Changing a nanobody against a DUF3572 domain-containing protein

The target is a DUF3572 domain-containing protein from Alphaproteobacteria: MAKREPEPGLQDAETVGLAALAFLAEDAPRLGRFLALTGIGPDQLRSAADAPETLLAVLDHLLGDESLLLVFASTRGIRPETLVPAREALARTLGSETVHE

The starting nanobody, numbered sequentially along its chain: EVQLVESGGGTVQPGGSLRLSCEVSGTNFIILMMGWDRQAPGKQRELVATIIGDDQIDYADSVKGRFAISRDKDKNTVYLEMNNLKPEDTAVYYCDVLYINRVTGVFAHSWGQGTQVTVSS

Co-folded model of the target and the binder:
Amino acid sequence: MAKREPEPGLQDAETVGLAALAFLAEDAPRLGRFLALTGIGPDQLRSAADAPETLLAVLDHLLGDESLLLVFASTRGIRPETLVPAREALARTLGSETVHE
Amino acid sequence: EVQLVESGGGTVQPGGSLRLSCEVSGTNFIILMMGWDRQAPGKQRELVATIIGDDQIDYADSVKGRFAISRDKDKNTVYLEMNNLKPEDTAVYYCDVLYINRVTGVFAHSWGQGTQVTVSS
């Protein structure tokens, strides 16, 4: 019954997060909605677009919107179930407690 | 890697107008944000305006109502319309692009060589 992927390293998680950010950036309405909902402004993007905080926010945005998540996964050829482990790896970098399943 | 080519600078009298443009070229990049910085002699470089997508725009307080940023997403070109120019707007203006390499996912931030804007009577 255990169906979990091995946990990704931080670099793998950052790669998934960057792919998600790039996916949003290719469609202005998607990027704009993400930034509006998270409150991320131009200063944060200029100084730290690839920061764990930003990448975590991107993954949480996708995980909270199933239809958008499935489009991302299909477009990038990424299995949707890899996003939760990636999110958790980024969260550990920020000192956030990992959510147990 | 991207290349940035700025143009449109020059000398104008107070109250005059200029339009700056910056064309971004290269392969396999996705633009996150475009914008303009400026640096006057003896001062730190400051952000002037940014645009994300085609409609999420932010300005420095000192230029609000006088400057307008826009982009042509088909050509990856950003513009800065500068109106009612003042002597304190005299600076080198830099095109500023934040992008991701589509193949590697590597984040990058690039500036142009700068274009001089001089406002004097």
């Amino acid at each position: 019954m255990a169906k979990r992927e091995p946990e990704p390293g931080l670099q793998d998680a950052e790669t998934v997060g960057l792919a998600a950010l790039a996916f949003l950036a290719e469609d202005a309405p998607r990027l704009g909605r993400f930034l509006a909902l998270t409150g991320i402004g131009p200063d944060q993007l200029r100084s730290a677009a690839d920061a764990p905080e930003t990448l975590l926010a991107v993954l949480d945005h996708l995980l909270g919107d199933e239809s958008l998540l499935l489009v991302f996964a299909s477009t990038r050829g990424i299995r949707p179930e890899t996003l939760v482990p990636a999110r958790e790896a980024l969260a550990r970098t920020l000192g956030s407690e990992t959510v147990h399943e | 890697e991207v290349q940035l080519v700025e143009s449109g600078g020059g000398t104008v009298q107070p109250g005059g107008s200029l339009r700056l443009s910056c064309e971004v070229s290269g392969t396999n990049f996705i633009i996150l944000m475009m914008g303009w910085d400026r640096q006057a002699p003896g001062k730190q470089r400051e952000l002037v305006a940014t645009i994300i997508g085609d409609d999420q725009i932010d300005y420095a307080d000192s230029v609000k109502g006088r400057f307008a940023i826009s982009r042509d997403k088909d050509k990856n070109t950003v513009y800065l319309e500068m109106n009612n120019l003042k002597p304190e707007d005299t600076a080198v203006y830099y095109c500023d692009v934040l992008y991701i390499n589509r193949v590697t996912g590597v984040f990058a931030h690039s500036w142009g060589q700068g274009t001089q804007v001089t406002v004097s009577s």

Every structure and outcome here reflects a prediction model's view of the interface, and none is a laboratory measurement.

1. With the starting nanobody as the template (the best design so far), what does Ile31Val + Leu98His + Phe107Trp do? Result: The candidate is inferior by the score and is dropped. The binder cannot be placed reliably with or without these CDR1 and CDR3 changes, so contacts offer no explanation.

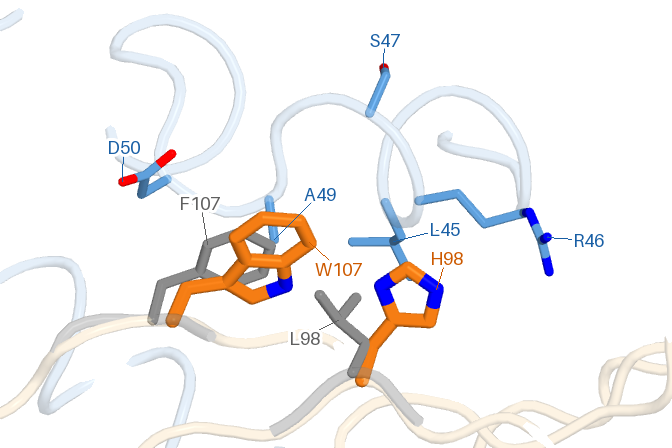
Phe107Trp and Leu98His with target Leu45, Arg46, Ala49 and Asp50, showing old side chains in gray, new ones in orange and target residues in blue. The close-ups each come from a single predicted structure, whose polar contacts are dashed; the description keeps to bonds found in a majority of the models.

2. How does Gly53Phe in CDR2 fare? Result: Predicted binding is about the same, and the template stays. Adding an aromatic ring leaves the binder's placement uncertain.

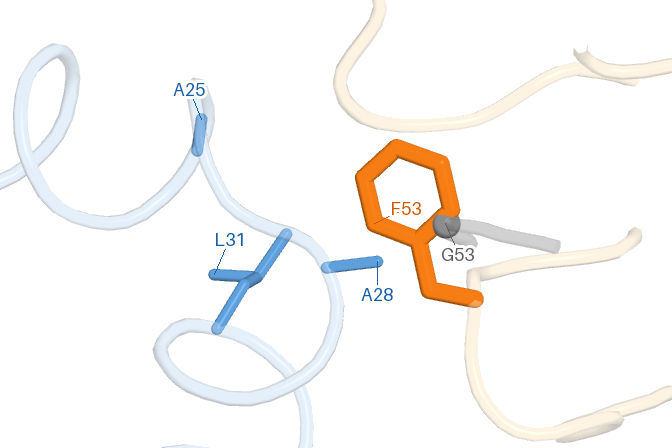
Gly53Phe with target Ala25, Ala28 and Leu31.

3. What about Ile30Tyr + Asp96Leu + Leu98Phe, spanning CDR1 and CDR3? Result: This candidate is expected to be a weaker binder and is set aside. There is still no dependable structure, and no single change can be blamed.

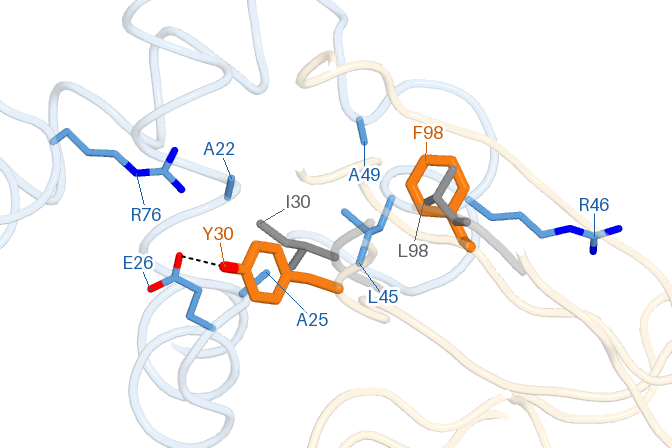
Ile30Tyr and Leu98Phe with target Ala22, Ala25, Glu26, Leu45 and Arg46.

4. Does Asp54Gly in CDR2 make a difference? Result: The candidate is level with the template by the score and is not kept. Removing this acidic side chain does not settle where the binder sits.

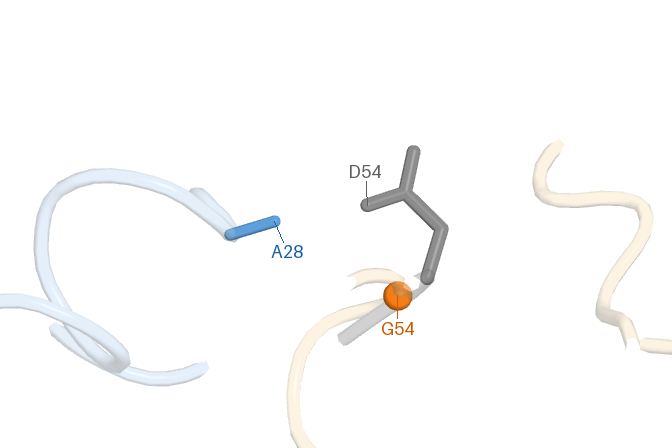
Asp54Gly with target Ala28.

5. What follows from Arg102Thr in CDR3? Result: Predicted binding is essentially unchanged, so arginine stays. Neither structure is certain enough to interpret.

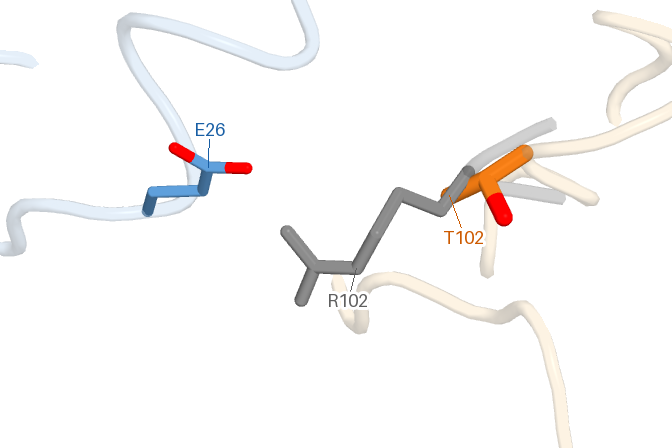
Arg102Thr with target Glu26.

6. How does Asp58Tyr in CDR2 compare? Result: It is superior by the score and becomes the template. The binder now has a credible placement, with its Tyr58 against target Pro42. An uncharged side chain may suit that nonpolar ring better than a carboxylate does.

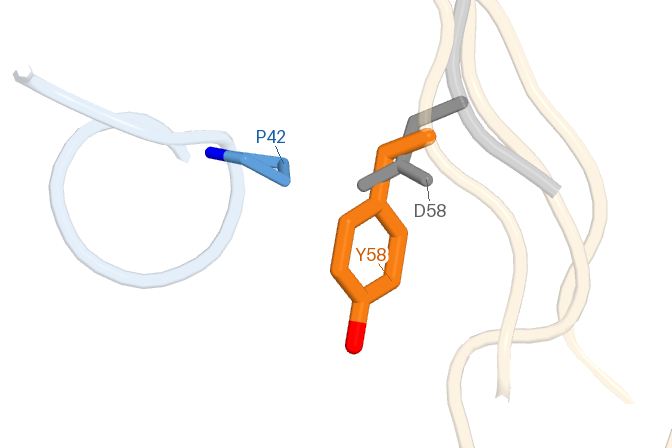
Asp58Tyr with target Pro42.

7. What does Gly53Ala + Gly105Asp do? Result: Predicted binding is stronger, and both changes carry forward. In CDR2, Ala53 rests on target Leu31, which glycine only grazes. In CDR3, position 105 goes from having no steady partner to meeting target Leu18 and forming a salt bridge with target Arg76. The added methyl group, the charge pair or both could be responsible.

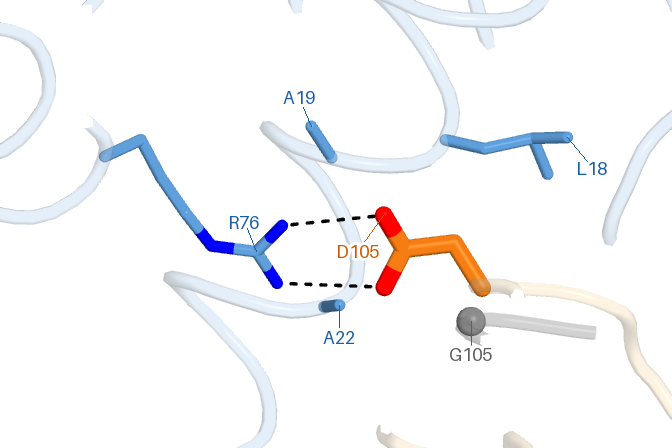
Gly105Asp with target Leu18, Ala19, Ala22 and Arg76.

8. Does His109Asp in CDR3 shift the prediction? Result: The candidate roughly ties with the template, which stays. Packing against target Arg46 gives way to a salt bridge with it, and binder Asp96 also reaches that arginine, while binder Phe107 loses target Asp50. A new charge pair need not bring a net gain.

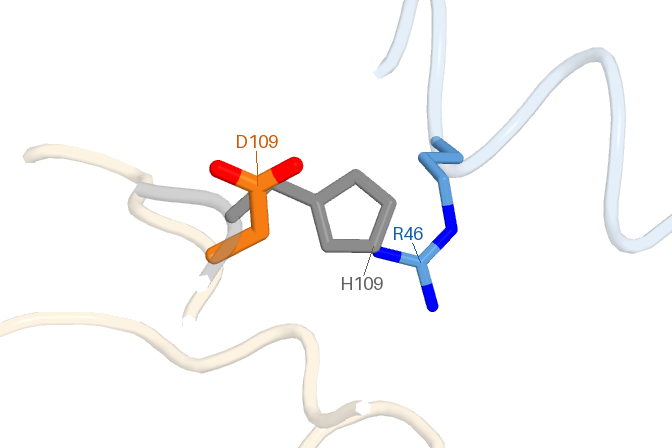
His109Asp with target Arg46.

9. What happens with Asp105Ser? Result: Predicted binding is weaker, so aspartate stays. Serine keeps the contact with target Leu18 but loses the salt bridge to target Arg76. That loss is a plausible cause, and a new contact between binder Gln56 and target Gly32 does not appear to offset it.

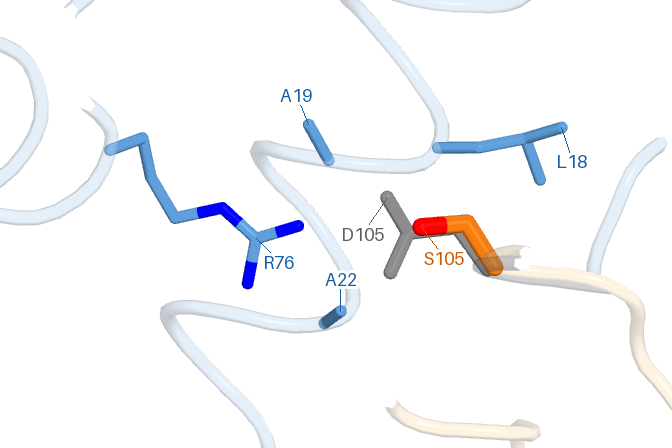
Asp105Ser with target Leu18, Ala19, Ala22 and Arg76.

10. How does Ile30Val in CDR1 fare? Result: The candidate is expected to be a much stronger binder and becomes the template. Valine keeps isoleucine's contacts with target Ala25 and Glu26 and adds Ala22. Binder Leu32 moves from target Ala25 to Leu21, and binder Asp54 gains target Leu31 and Gly32, while binder Ala53 and Leu98 lose target Leu31 and Leu45, respectively. The shorter side chain may let the loop settle better against this alanine-rich helix.

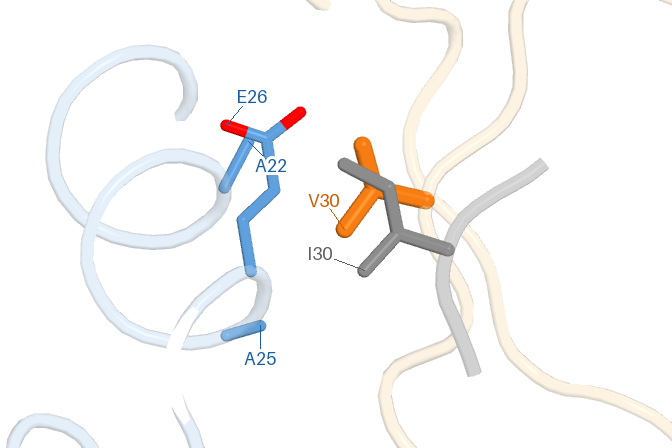
Ile30Val with target Ala22, Ala25 and Glu26.

11. What comes of Ile57Thr + Phe107Leu + His109Asp? Result: The candidate is superior by the score, and all three changes enter the template. In CDR3, Leu107 meets target Leu18, Ala49 and Asp50 just as phenylalanine does, and Asp109 gives up histidine's faint contact with target Arg46. Position 57 in CDR2 has no steady partner either way. Binder Leu98 trades target Arg46 for Leu45, and binder Asp54 leaves target Leu31 and Gly32. These shifts do not single out a cause.

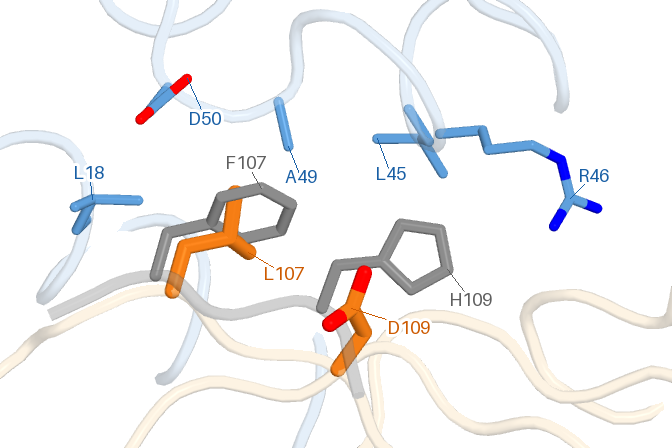
Phe107Leu and His109Asp with target Leu18, Leu45, Arg46, Ala49 and Asp50.

12. What does Ile52Val in CDR2 do? Result: Predicted binding is about the same, and isoleucine stays. Valine loses target Pro42 but still lies against target Leu35 and Leu45, which suggests that this hydrophobic patch tolerates a slightly smaller partner.

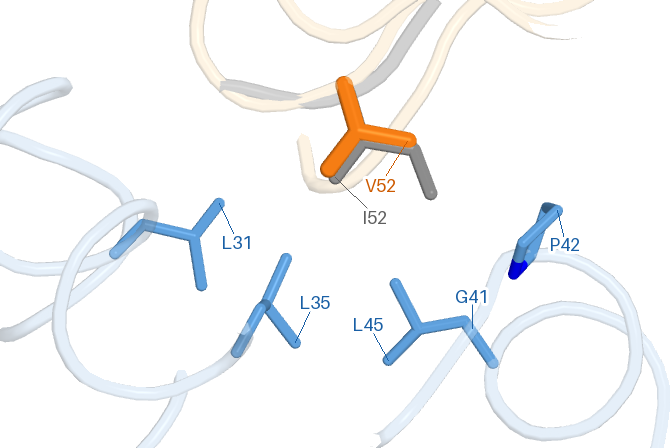
Ile52Val with target Leu35, Pro42 and Leu45.

13. How does Ala53Leu + Ile100Val + Asp105Leu compare? Result: It is inferior by the score and is dropped. Binder Leu53 keeps target Leu31 and adds Ala28, which binder Asp54 loses. In CDR3, Val100 retains target Leu18 and Ala22 but falls short of Leu21. Binder Leu105 keeps aspartate's current contacts with target Thr15 and Ala19 but cannot form the salt bridge to Arg76. Lost hydrophobic packing or lost charge pairing could contribute, though neither is isolated.

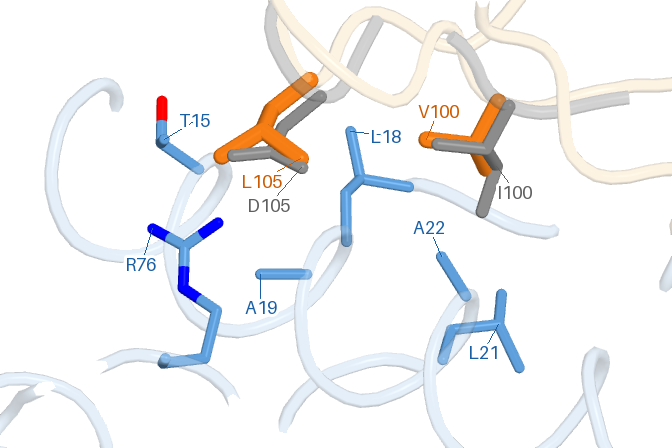
Asp105Leu and Ile100Val with target Thr15, Leu18, Ala19, Leu21 and Arg76.

14. What about Gln56Glu + Asp105Tyr + Leu107His? Result: The candidate is expected to be a weaker binder, so the template stands. Position 56 in CDR2 only brushes target Gly32 and Leu35 in either form. Binder Tyr105 keeps target Thr15 and Ala19 and gains Leu18, but loses the Arg76 salt bridge. Binder His107 keeps target Ala49 and Asp50, yet both it and binder Ile100 lose target Leu18. These losses may outweigh a new salt bridge from binder Asp109 to target Arg46.

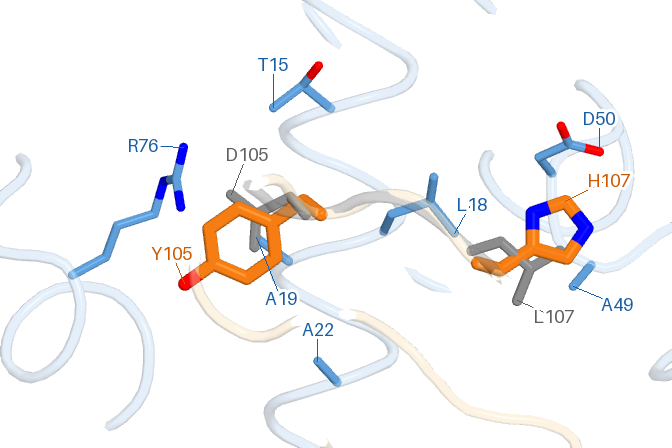
Asp105Tyr and Leu107His with target Leu18, Ala49, Asp50 and Arg76.

15. What follows from Tyr58Asn? Result: The two designs are comparable by the score, and tyrosine stays. Asparagine also sits against target Pro42, while binder Asp54 loses target Ala28. The earlier gain at position 58 may therefore owe more to removing a negative charge than to adding a ring.

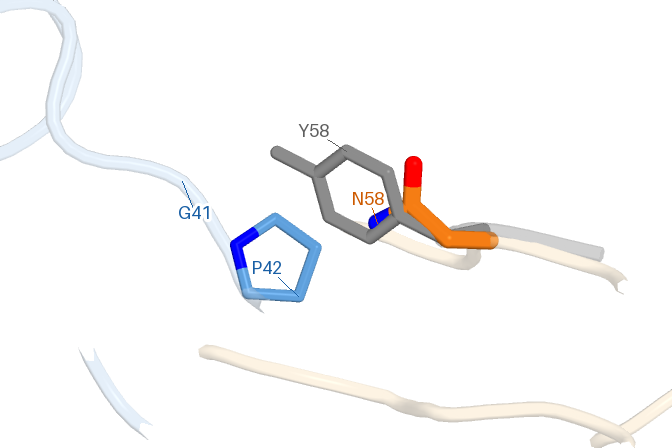
Tyr58Asn with target Gly41 and Pro42.

16. How does Ile31Tyr in CDR1 fare? Result: Predicted binding hardly moves, and the change is not kept. Both side chains only skim target Ala25, so this position probably contributes little.

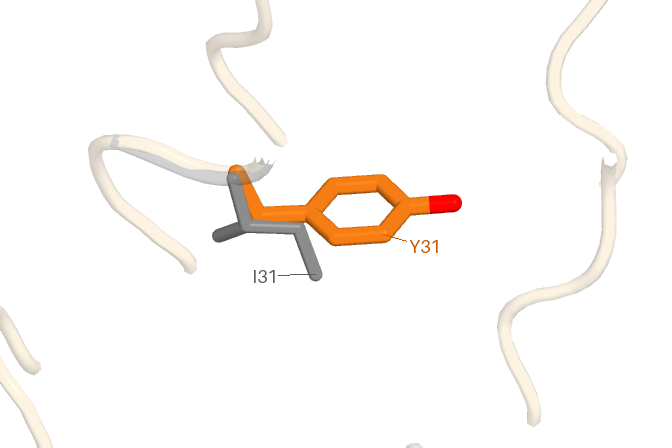
Ile31Tyr, with no target residue near enough to draw.

17. What does Ala53Val + Asp105Thr do? Result: The candidate is about even with the template by the score and does not replace it. Position 53 exchanges packing on target Leu31 for glancing contacts with Ala25, Ala28 and Leu31, and binder Asp54 shifts from target Ala28 to Gly32. Binder Thr105 loses the salt bridge to target Arg76 but keeps Thr15 and Ala19 and adds Leu18. The charge pair thus seems dispensable here, perhaps because threonine's packing or the accompanying change compensates.

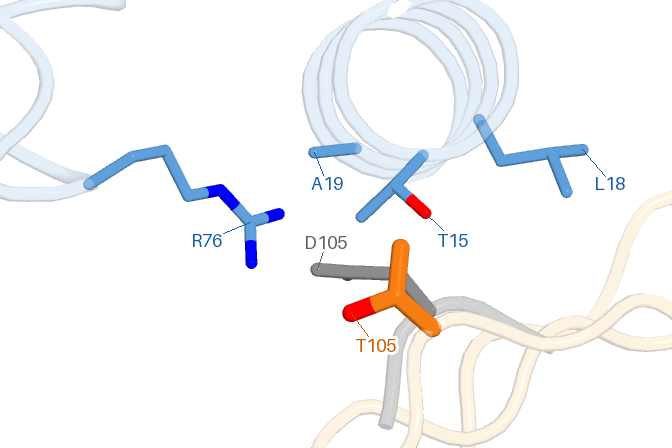
Asp105Thr with target Thr15, Leu18, Ala19 and Arg76.

The best design is candidate 11, which carries Ile30Val + Gly53Ala + Ile57Thr + Asp58Tyr + Gly105Asp + Phe107Leu + His109Asp. Its interface is modelled with confidence, and its predicted binding is far stronger than that of the starting nanobody.

Its sequence is: EVQLVESGGGTVQPGGSLRLSCEVSGTNFVILMMGWDRQAPGKQRELVATIIADDQTYYADSVKGRFAISRDKDKNTVYLEMNNLKPEDTAVYYCDVLYINRVTDVLADSWGQGTQVTVSS

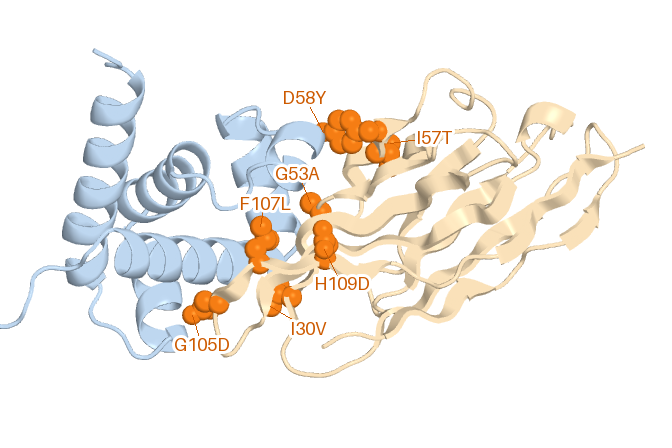
The final complex, with the target in pale blue, the binder in pale orange and side chains that differ from the start as orange spheres.

The predictions favor a largely nonpolar binder surface laid against the target's helices. At binder position 30, valine is much preferred to isoleucine against target Ala22, Ala25 and Glu26. At binder position 58, an uncharged tyrosine or asparagine suits target Pro42. Binder Met33, Ile52 and Leu98 gather around target Leu45, with valine tolerated at 52. Binder Leu32, Ile100 and Leu107 between them cover target Leu18 and Leu21, while binder Ala53 and Asp54 meet target Leu31 and Ala28, respectively.

Salt bridges accompany this packing, from binder Asp105 to target Arg76 and from binder Arg102 to target Glu26, although the latter is untested in a confidently placed design. Aspartate is the best-supported choice at 105, with threonine matching it when combined with Ala53Val.

The predictions argue against aspartate at binder position 58 and serine at 105. Less firmly, because the changes come in groups, they also discourage leucine or tyrosine at 105, valine at 100 and histidine at 107. They show no benefit from simply adding bulk at position 31 or a salt bridge to target Arg46.